The target is a DUF1883 domain-containing protein from Pseudomonadota.

Target sequence: MKFLHTREHLEEGDVVVVQCSHQCNVRLTTDTNFSRFKQGGRHEYFGGFYKMLPARIAAPSTGYWNITIDIGGGSATITHSINIIRNS

Starting antibody Fv, with VH and VL each numbered sequentially: VH: QVQLVQSGAEVKKPGSSVKVSCKASGYIFELFVISWVRQAPGQGLEWMGRITQQLDKKNYAQKFQGRVTITADKSTSTAYMELSSLRSEDTAVYYCARGAPSGGSSTSFFYWGQGTTVTVSS VL: QSVLTQPPSASGTPGQRVTISCSGSSSNDDGYVTNWYQQLPGTAPKLLIYDTDTRPRGVPDRFSGSKSGTSASLAISGLQSEDEADYYCAALDFSLRAAVFGGGIKLTVL

No experiment stands behind the structures or binding outcomes here; all are predictions.

Step 1 examines VH S105I + VL G31D + VL Y32A for binding, and the predicted result is parity with the starting design. In CDR-H3, VH I105 turns a glancing contact with target Y45 into packing and a backbone hydrogen bond. In CDR-L1, VL D31 gains a backbone hydrogen bond to target R36, while VL A32 gives up the tyrosine's packing against target R42. Gains and losses may cancel. The start remains the working design.

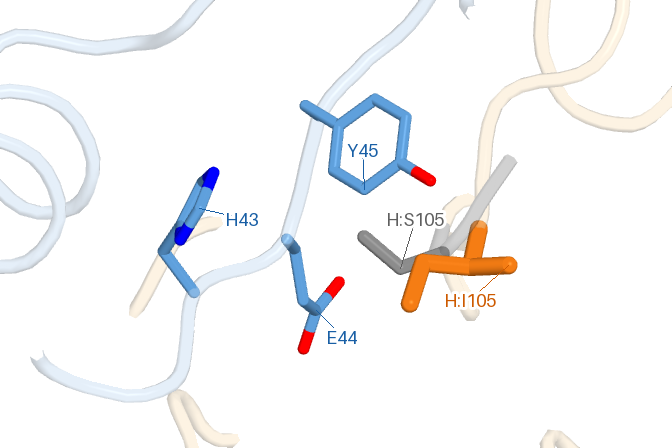
VH S105I, with the old side chain gray, the new one orange and target H43, E44 and Y45 blue. Each close-up shows one of several predicted models, with close polar atoms joined by dashes; the discussion ignores those that don't recur across predictions.

Step 2 benchmarks VH L55G against the working design, and it ranks about equally for predicted binding. This CDR-H2 position loses its contact with target Y50, while VL D29 picks up a salt bridge to target R42. Either leucine contributes little or the new bridge compensates. Leucine stays.

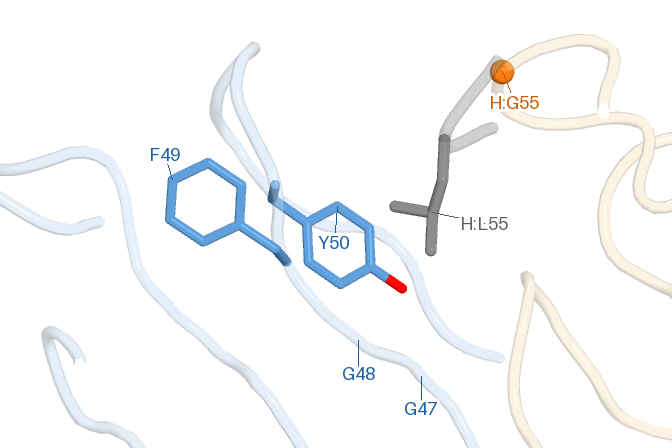
VH L55G beside target G47, G48, F49 and Y50.

In step 3, if VH S106A goes ahead, the working design is expected to be matched as a binder. Serine and alanine both rest against target F46, so the serine hydroxyl seems dispensable at this CDR-H3 position. The substitution is not kept.

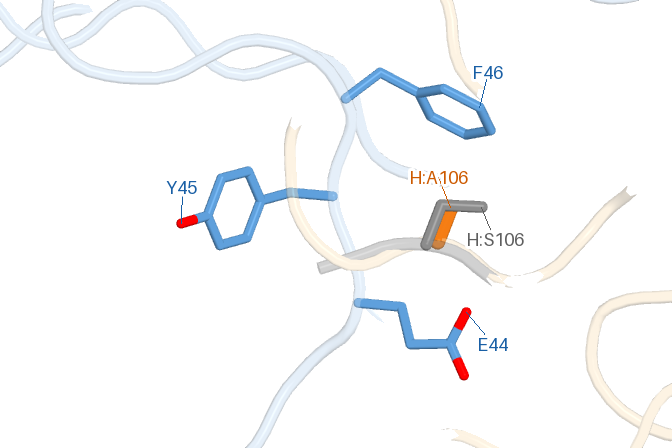
VH S106A with target E44, Y45 and F46.

With VH L55F in step 4, the binder is predicted to grip the target better. Leucine packs only against target Y50, whereas phenylalanine covers G47, G48, F49 and Y50. The glycines probably leave an open stretch of strand on which a flat ring can lie. Although VH T107 loses its backbone hydrogen bond to target E44, VH L55F enters the working design.

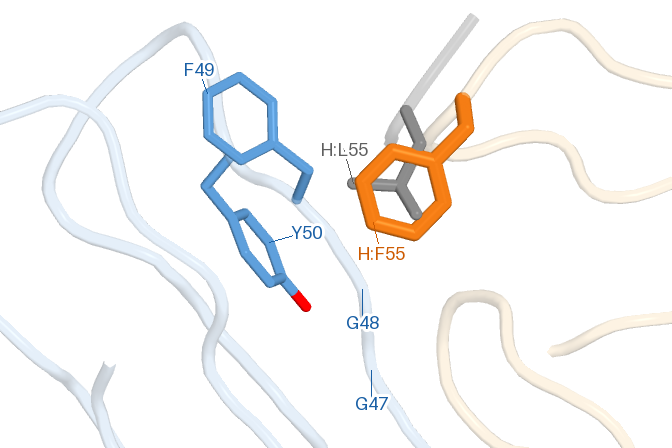
VH L55F with target G47, G48, F49 and Y50.

In step 5, VH S106T + VH S108R + VL G31D makes the modelled interaction far stronger than the working design's. VH T106 keeps serine's packing against target F46. VH S108 has no stable contact, but the longer arginine reaches target F46 and W65. VL D31 retains glycine's backbone hydrogen bond to target R36 and adds packing and a salt bridge there. Covering aromatics and pairing charges plausibly outweigh contacts lost elsewhere, including VL V33 against target E44, though no substitution can be credited alone. All three carry forward.

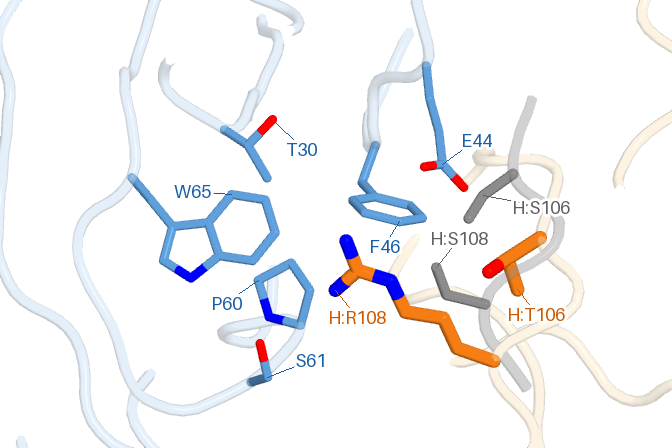
VH S106T + VH S108R among target T30, E44, F46, P60, S61 and W65.

For VH I28A + VH F55W + VH S102Y in step 6, predicted affinity falls sharply. VH A28 loses isoleucine's faint contact with target V15 and R56. VH W55 only grazes target F49, abandoning the packing along G47, G48 and Y50. VH Y102 lies against target G47 and Y50 in place of serine's hydrogen bonds to Y50 and the R56 backbone. The two enlarged side chains may compete for one surface. None is kept.

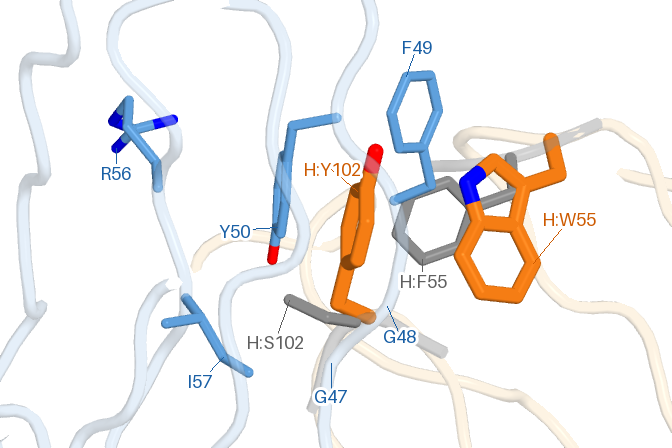
VH F55W + VH S102Y near target G47 through Y50, R56 and I57.

Step 7 examines VH P101A, and the computed result is a large loss in binding. Proline in CDR-H3 touches target F46, A58 and P60; alanine no longer reaches P60, and neighbouring VH S102 loses its hydrogen bond to the target R56 backbone. The proline ring likely both fills space and shapes the loop. It stays.

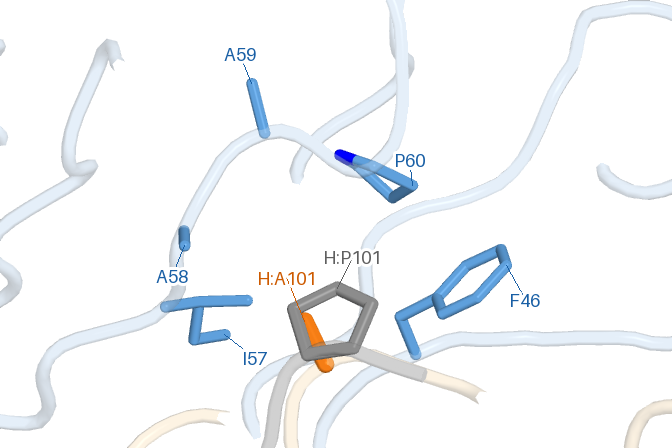
VH P101A with target F46 and I57 through P60.

Benchmarked against the working design in step 8, VH F32Y ranks lower for predicted binding. Either ring at this CDR-H1 position packs against target A58. The VL D31 salt bridge to target R36 disappears, but the local contacts do not explain the loss. Phenylalanine is retained.

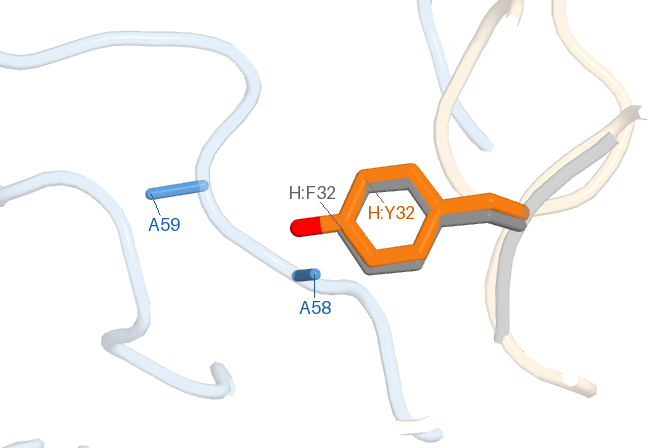
VH F32Y beside target A58 and A59.

In step 9, if VH F55N + VH K57I + VH P101A goes ahead, the working design is expected to be much the better binder. The variant cannot be placed reliably on the target, so its contacts are unknown. VH K57 has no stable contact to lose, but VH F55 and VH P101 both provide packing, and VH P101A is already costly alone. The set is dropped.

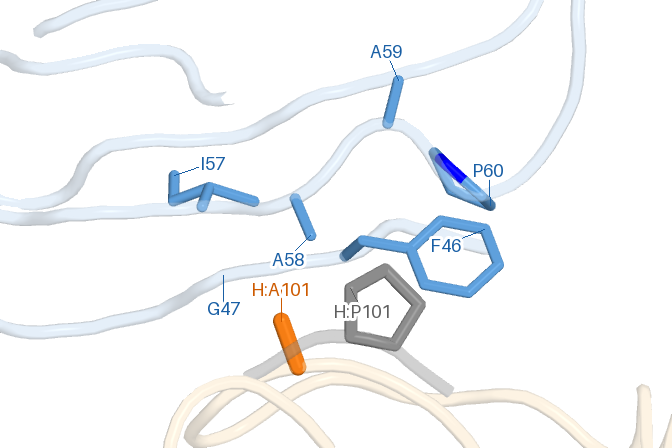
The VH P101A site with target F46, G47 and I57 through P60.

With VH Q53S + VH P101A + VH F110N in step 10, the modelled grip is far worse. Neither residue at VH 53 engages the target, and VH N110 loses a light touch on target P60 and S61. VH A101 again misses target P60, while VH S102 loses its hydrogen bonds to target Y50 and R56. Given step 7, removing proline could suffice to explain this. The working design stands.

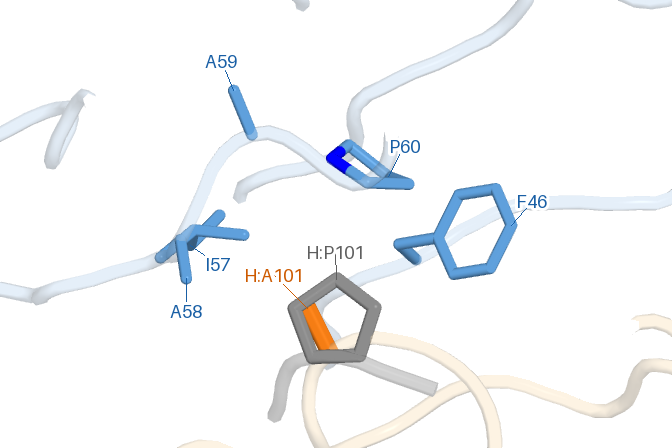
VH P101A beside target F46, I57, A58, A59 and P60.

In step 11, VH F32M makes the predicted interaction weaker. Methionine only brushes target A58, where phenylalanine sits against it. A flexible chain seems a poor replacement for the ring, and the tyrosine result suggests that aromatic character alone is not enough either. VH F32 remains.

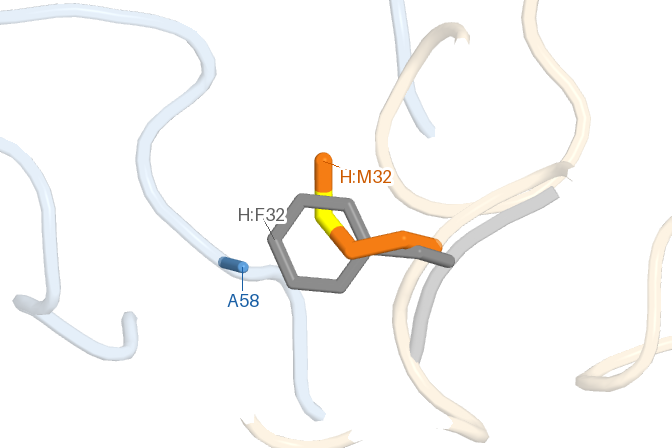
VH F32M next to target A58.

For VH Q54D + VH F55L + VH G104Y in step 12, computed affinity falls. VH D54 loses glutamine's hydrogen bond to the target R56 backbone, and VH L55 keeps target G48 and Y50 but misses G47. VH Y104 gains packing and a backbone hydrogen bond with target Y45, which glycine only skims. With the VH S102 hydrogen bonds to target Y50 and R56 also gone, the gains apparently fall short. Nothing carries forward.

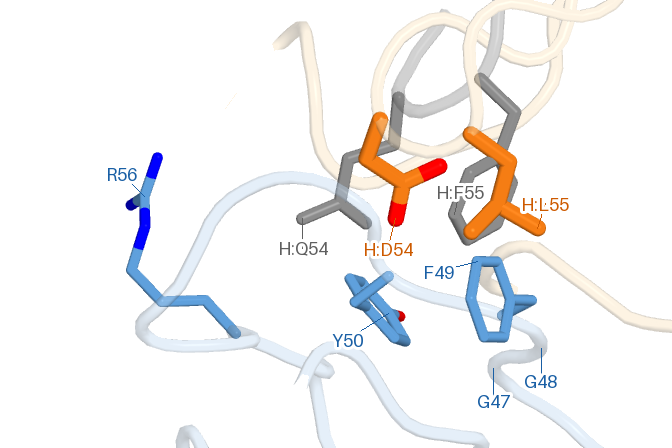
VH Q54D + VH F55L with target G47 through Y50 and R56.

Step 13 examines VH A100V, and the predicted result is a large loss in binding. Valine keeps alanine's contact with target F46 and adds P60, yet VH S102 loses its hydrogen bonds to target Y50 and R56. The branched side chain may push CDR-H3 out of position, so that extra local contact costs the loop its fit. Alanine stays.

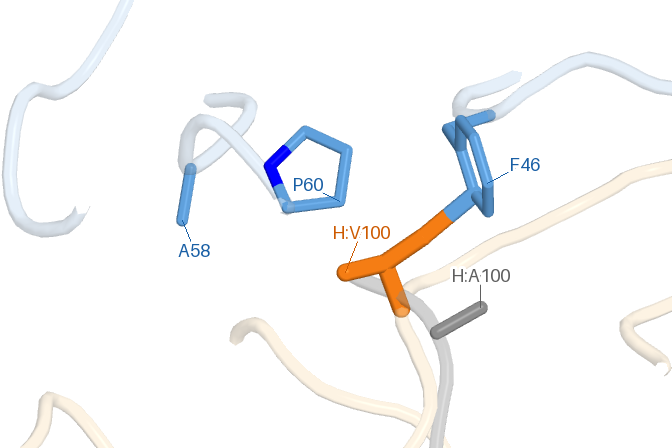
VH A100V among target F46, A58 and P60.

Benchmarked against the working design in step 14, VH G103Y ranks lower for modelled binding. A marginal contact with target G47 becomes a backbone hydrogen bond, but the ring finds no packing, and VH S102 loses its bond to the target R56 backbone. This part of CDR-H3 may need the flexibility of glycine, which is retained.

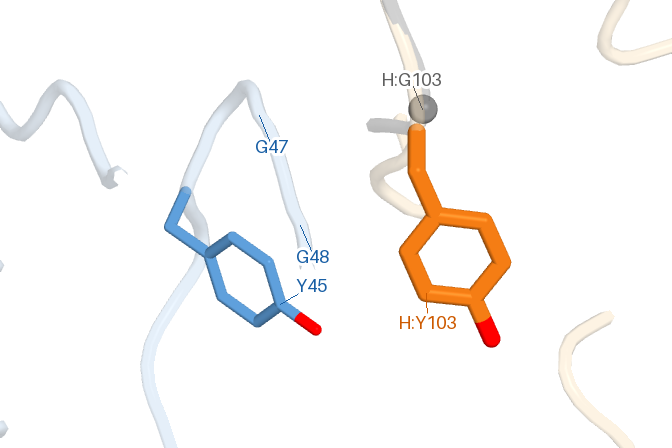
VH G103Y near target Y45, G47 and G48.

In step 15, if VH F55N goes ahead alone, the working design is predicted to be by far the better binder. Asparagine holds none of the ring's contacts with target G47, G48 and Y50. A short polar side chain seems ill suited to this surface, and a new salt bridge from VH R108 to target E44 does not rescue it. The substitution is dropped.

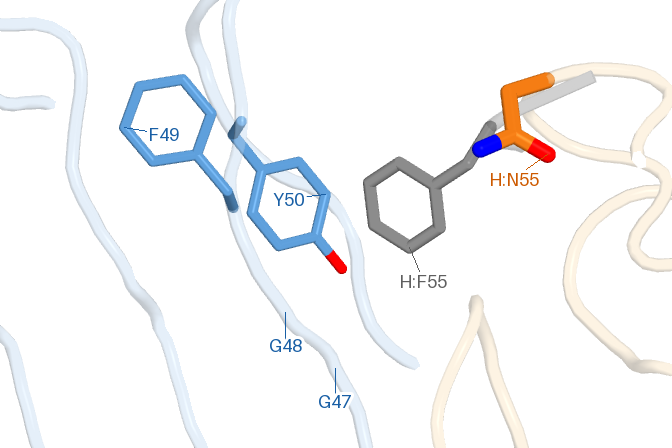
VH F55N with target G47, G48, F49 and Y50.

With VH F55L in step 16, the binder is expected to grip the target worse. Leucine keeps target G48 and Y50 but loses G47, and the polar links from VH R98 and VH Y111 to target E12 disappear. This reversal agrees with step 4 and could account for the loss in step 12. Phenylalanine stays.

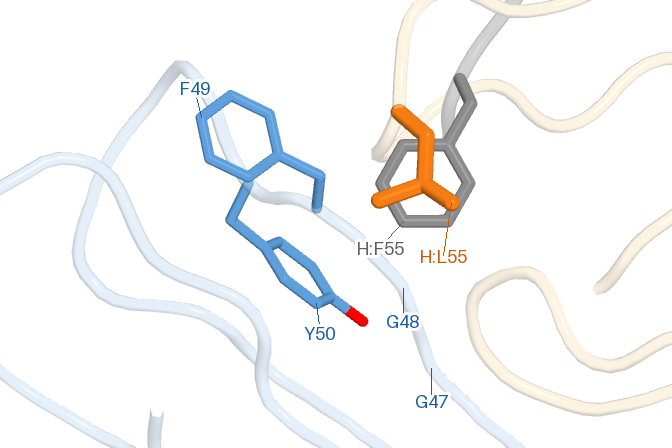
VH F55L beside target G47, G48, F49 and Y50.

In step 17, VL V33D makes the predicted interaction stronger than the working design's. Valine in CDR-L1 merely grazes target E44, whereas aspartate hydrogen-bonds to target N33 and forms a salt bridge with R36. Pairing with these helix residues appears to outweigh the nearby negative charge of target E44 and the loss of the VH S102 bond to the target R56 backbone. VL V33D joins the working design.

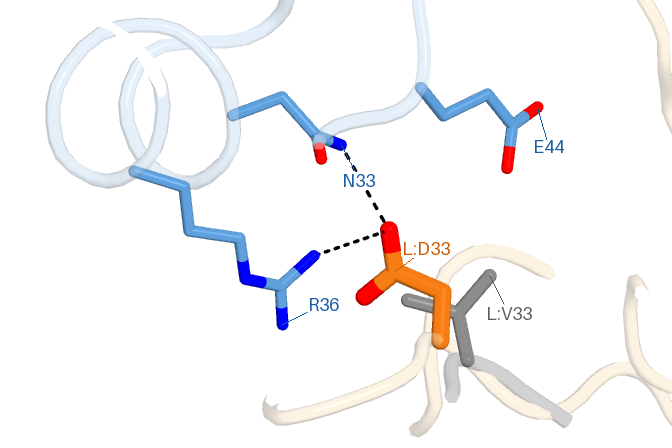
VL V33D with target N33, R36 and E44.

For VH Q54V + VH G103S + VH T106F in step 18, predicted affinity falls steeply. VH V54 still packs against target Y50, but VH S103 lacks the backbone hydrogen bond that glycine now makes with target G47. VH F106 loses threonine's hydrogen bond to target E44 and its packing against F46, perhaps because the ring is too large. The VL D31 salt bridge to target R36 also goes. The individual effects cannot be separated, and none of the three is kept.

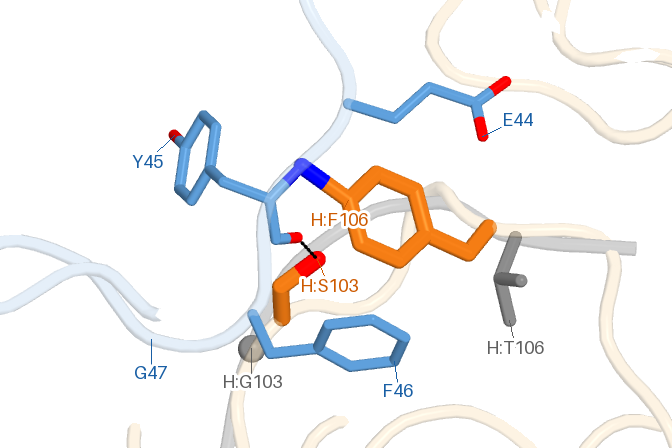
VH G103S + VH T106F with target E44, Y45, F46 and G47.

The best design overall is VH L55F + VH S106T + VH S108R + VL G31D + VL V33D. It is predicted to bind far better than the start, with a confidently modelled interface.

Final sequence: VH: QVQLVQSGAEVKKPGSSVKVSCKASGYIFELFVISWVRQAPGQGLEWMGRITQQFDKKNYAQKFQGRVTITADKSTSTAYMELSSLRSEDTAVYYCARGAPSGGSTTRFFYWGQGTTVTVSS VL: QSVLTQPPSASGTPGQRVTISCSGSSSNDDDYDTNWYQQLPGTAPKLLIYDTDTRPRGVPDRFSGSKSGTSASLAISGLQSEDEADYYCAALDFSLRAAVFGGGIKLTVL

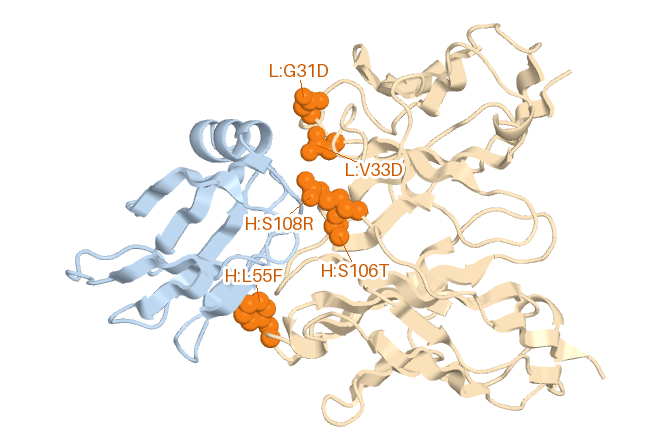
The whole final complex, with the target pale blue, the binder pale orange and side chains that differ from the start as orange spheres.

For this target, the predictions favor phenylalanine at VH 55, lying along the strand from G47 to Y50. Leucine does less well there and asparagine far less, while tryptophan appears only in a losing combination. At VH 32, against target A58, phenylalanine is preferred to tyrosine or methionine.

Around target F46, A58 and P60, they favor a closely fitted CDR-H3, with small alanine at VH 100, proline at VH 101 and glycine at VH 103. VH S102 supplies a hydrogen bond to target Y50. VH T106 and VH R108 cover target F46, and the arginine also reaches W65, though their benefit is seen only in combination.

At target N33 and R36, they favor acidic CDR-L1 side chains: VL D33 helps as a single substitution, and VL D31 as part of a group. The changes to avoid are added bulk at VH 100 or VH 103, removal of VH P101 and a short polar residue at VH 55.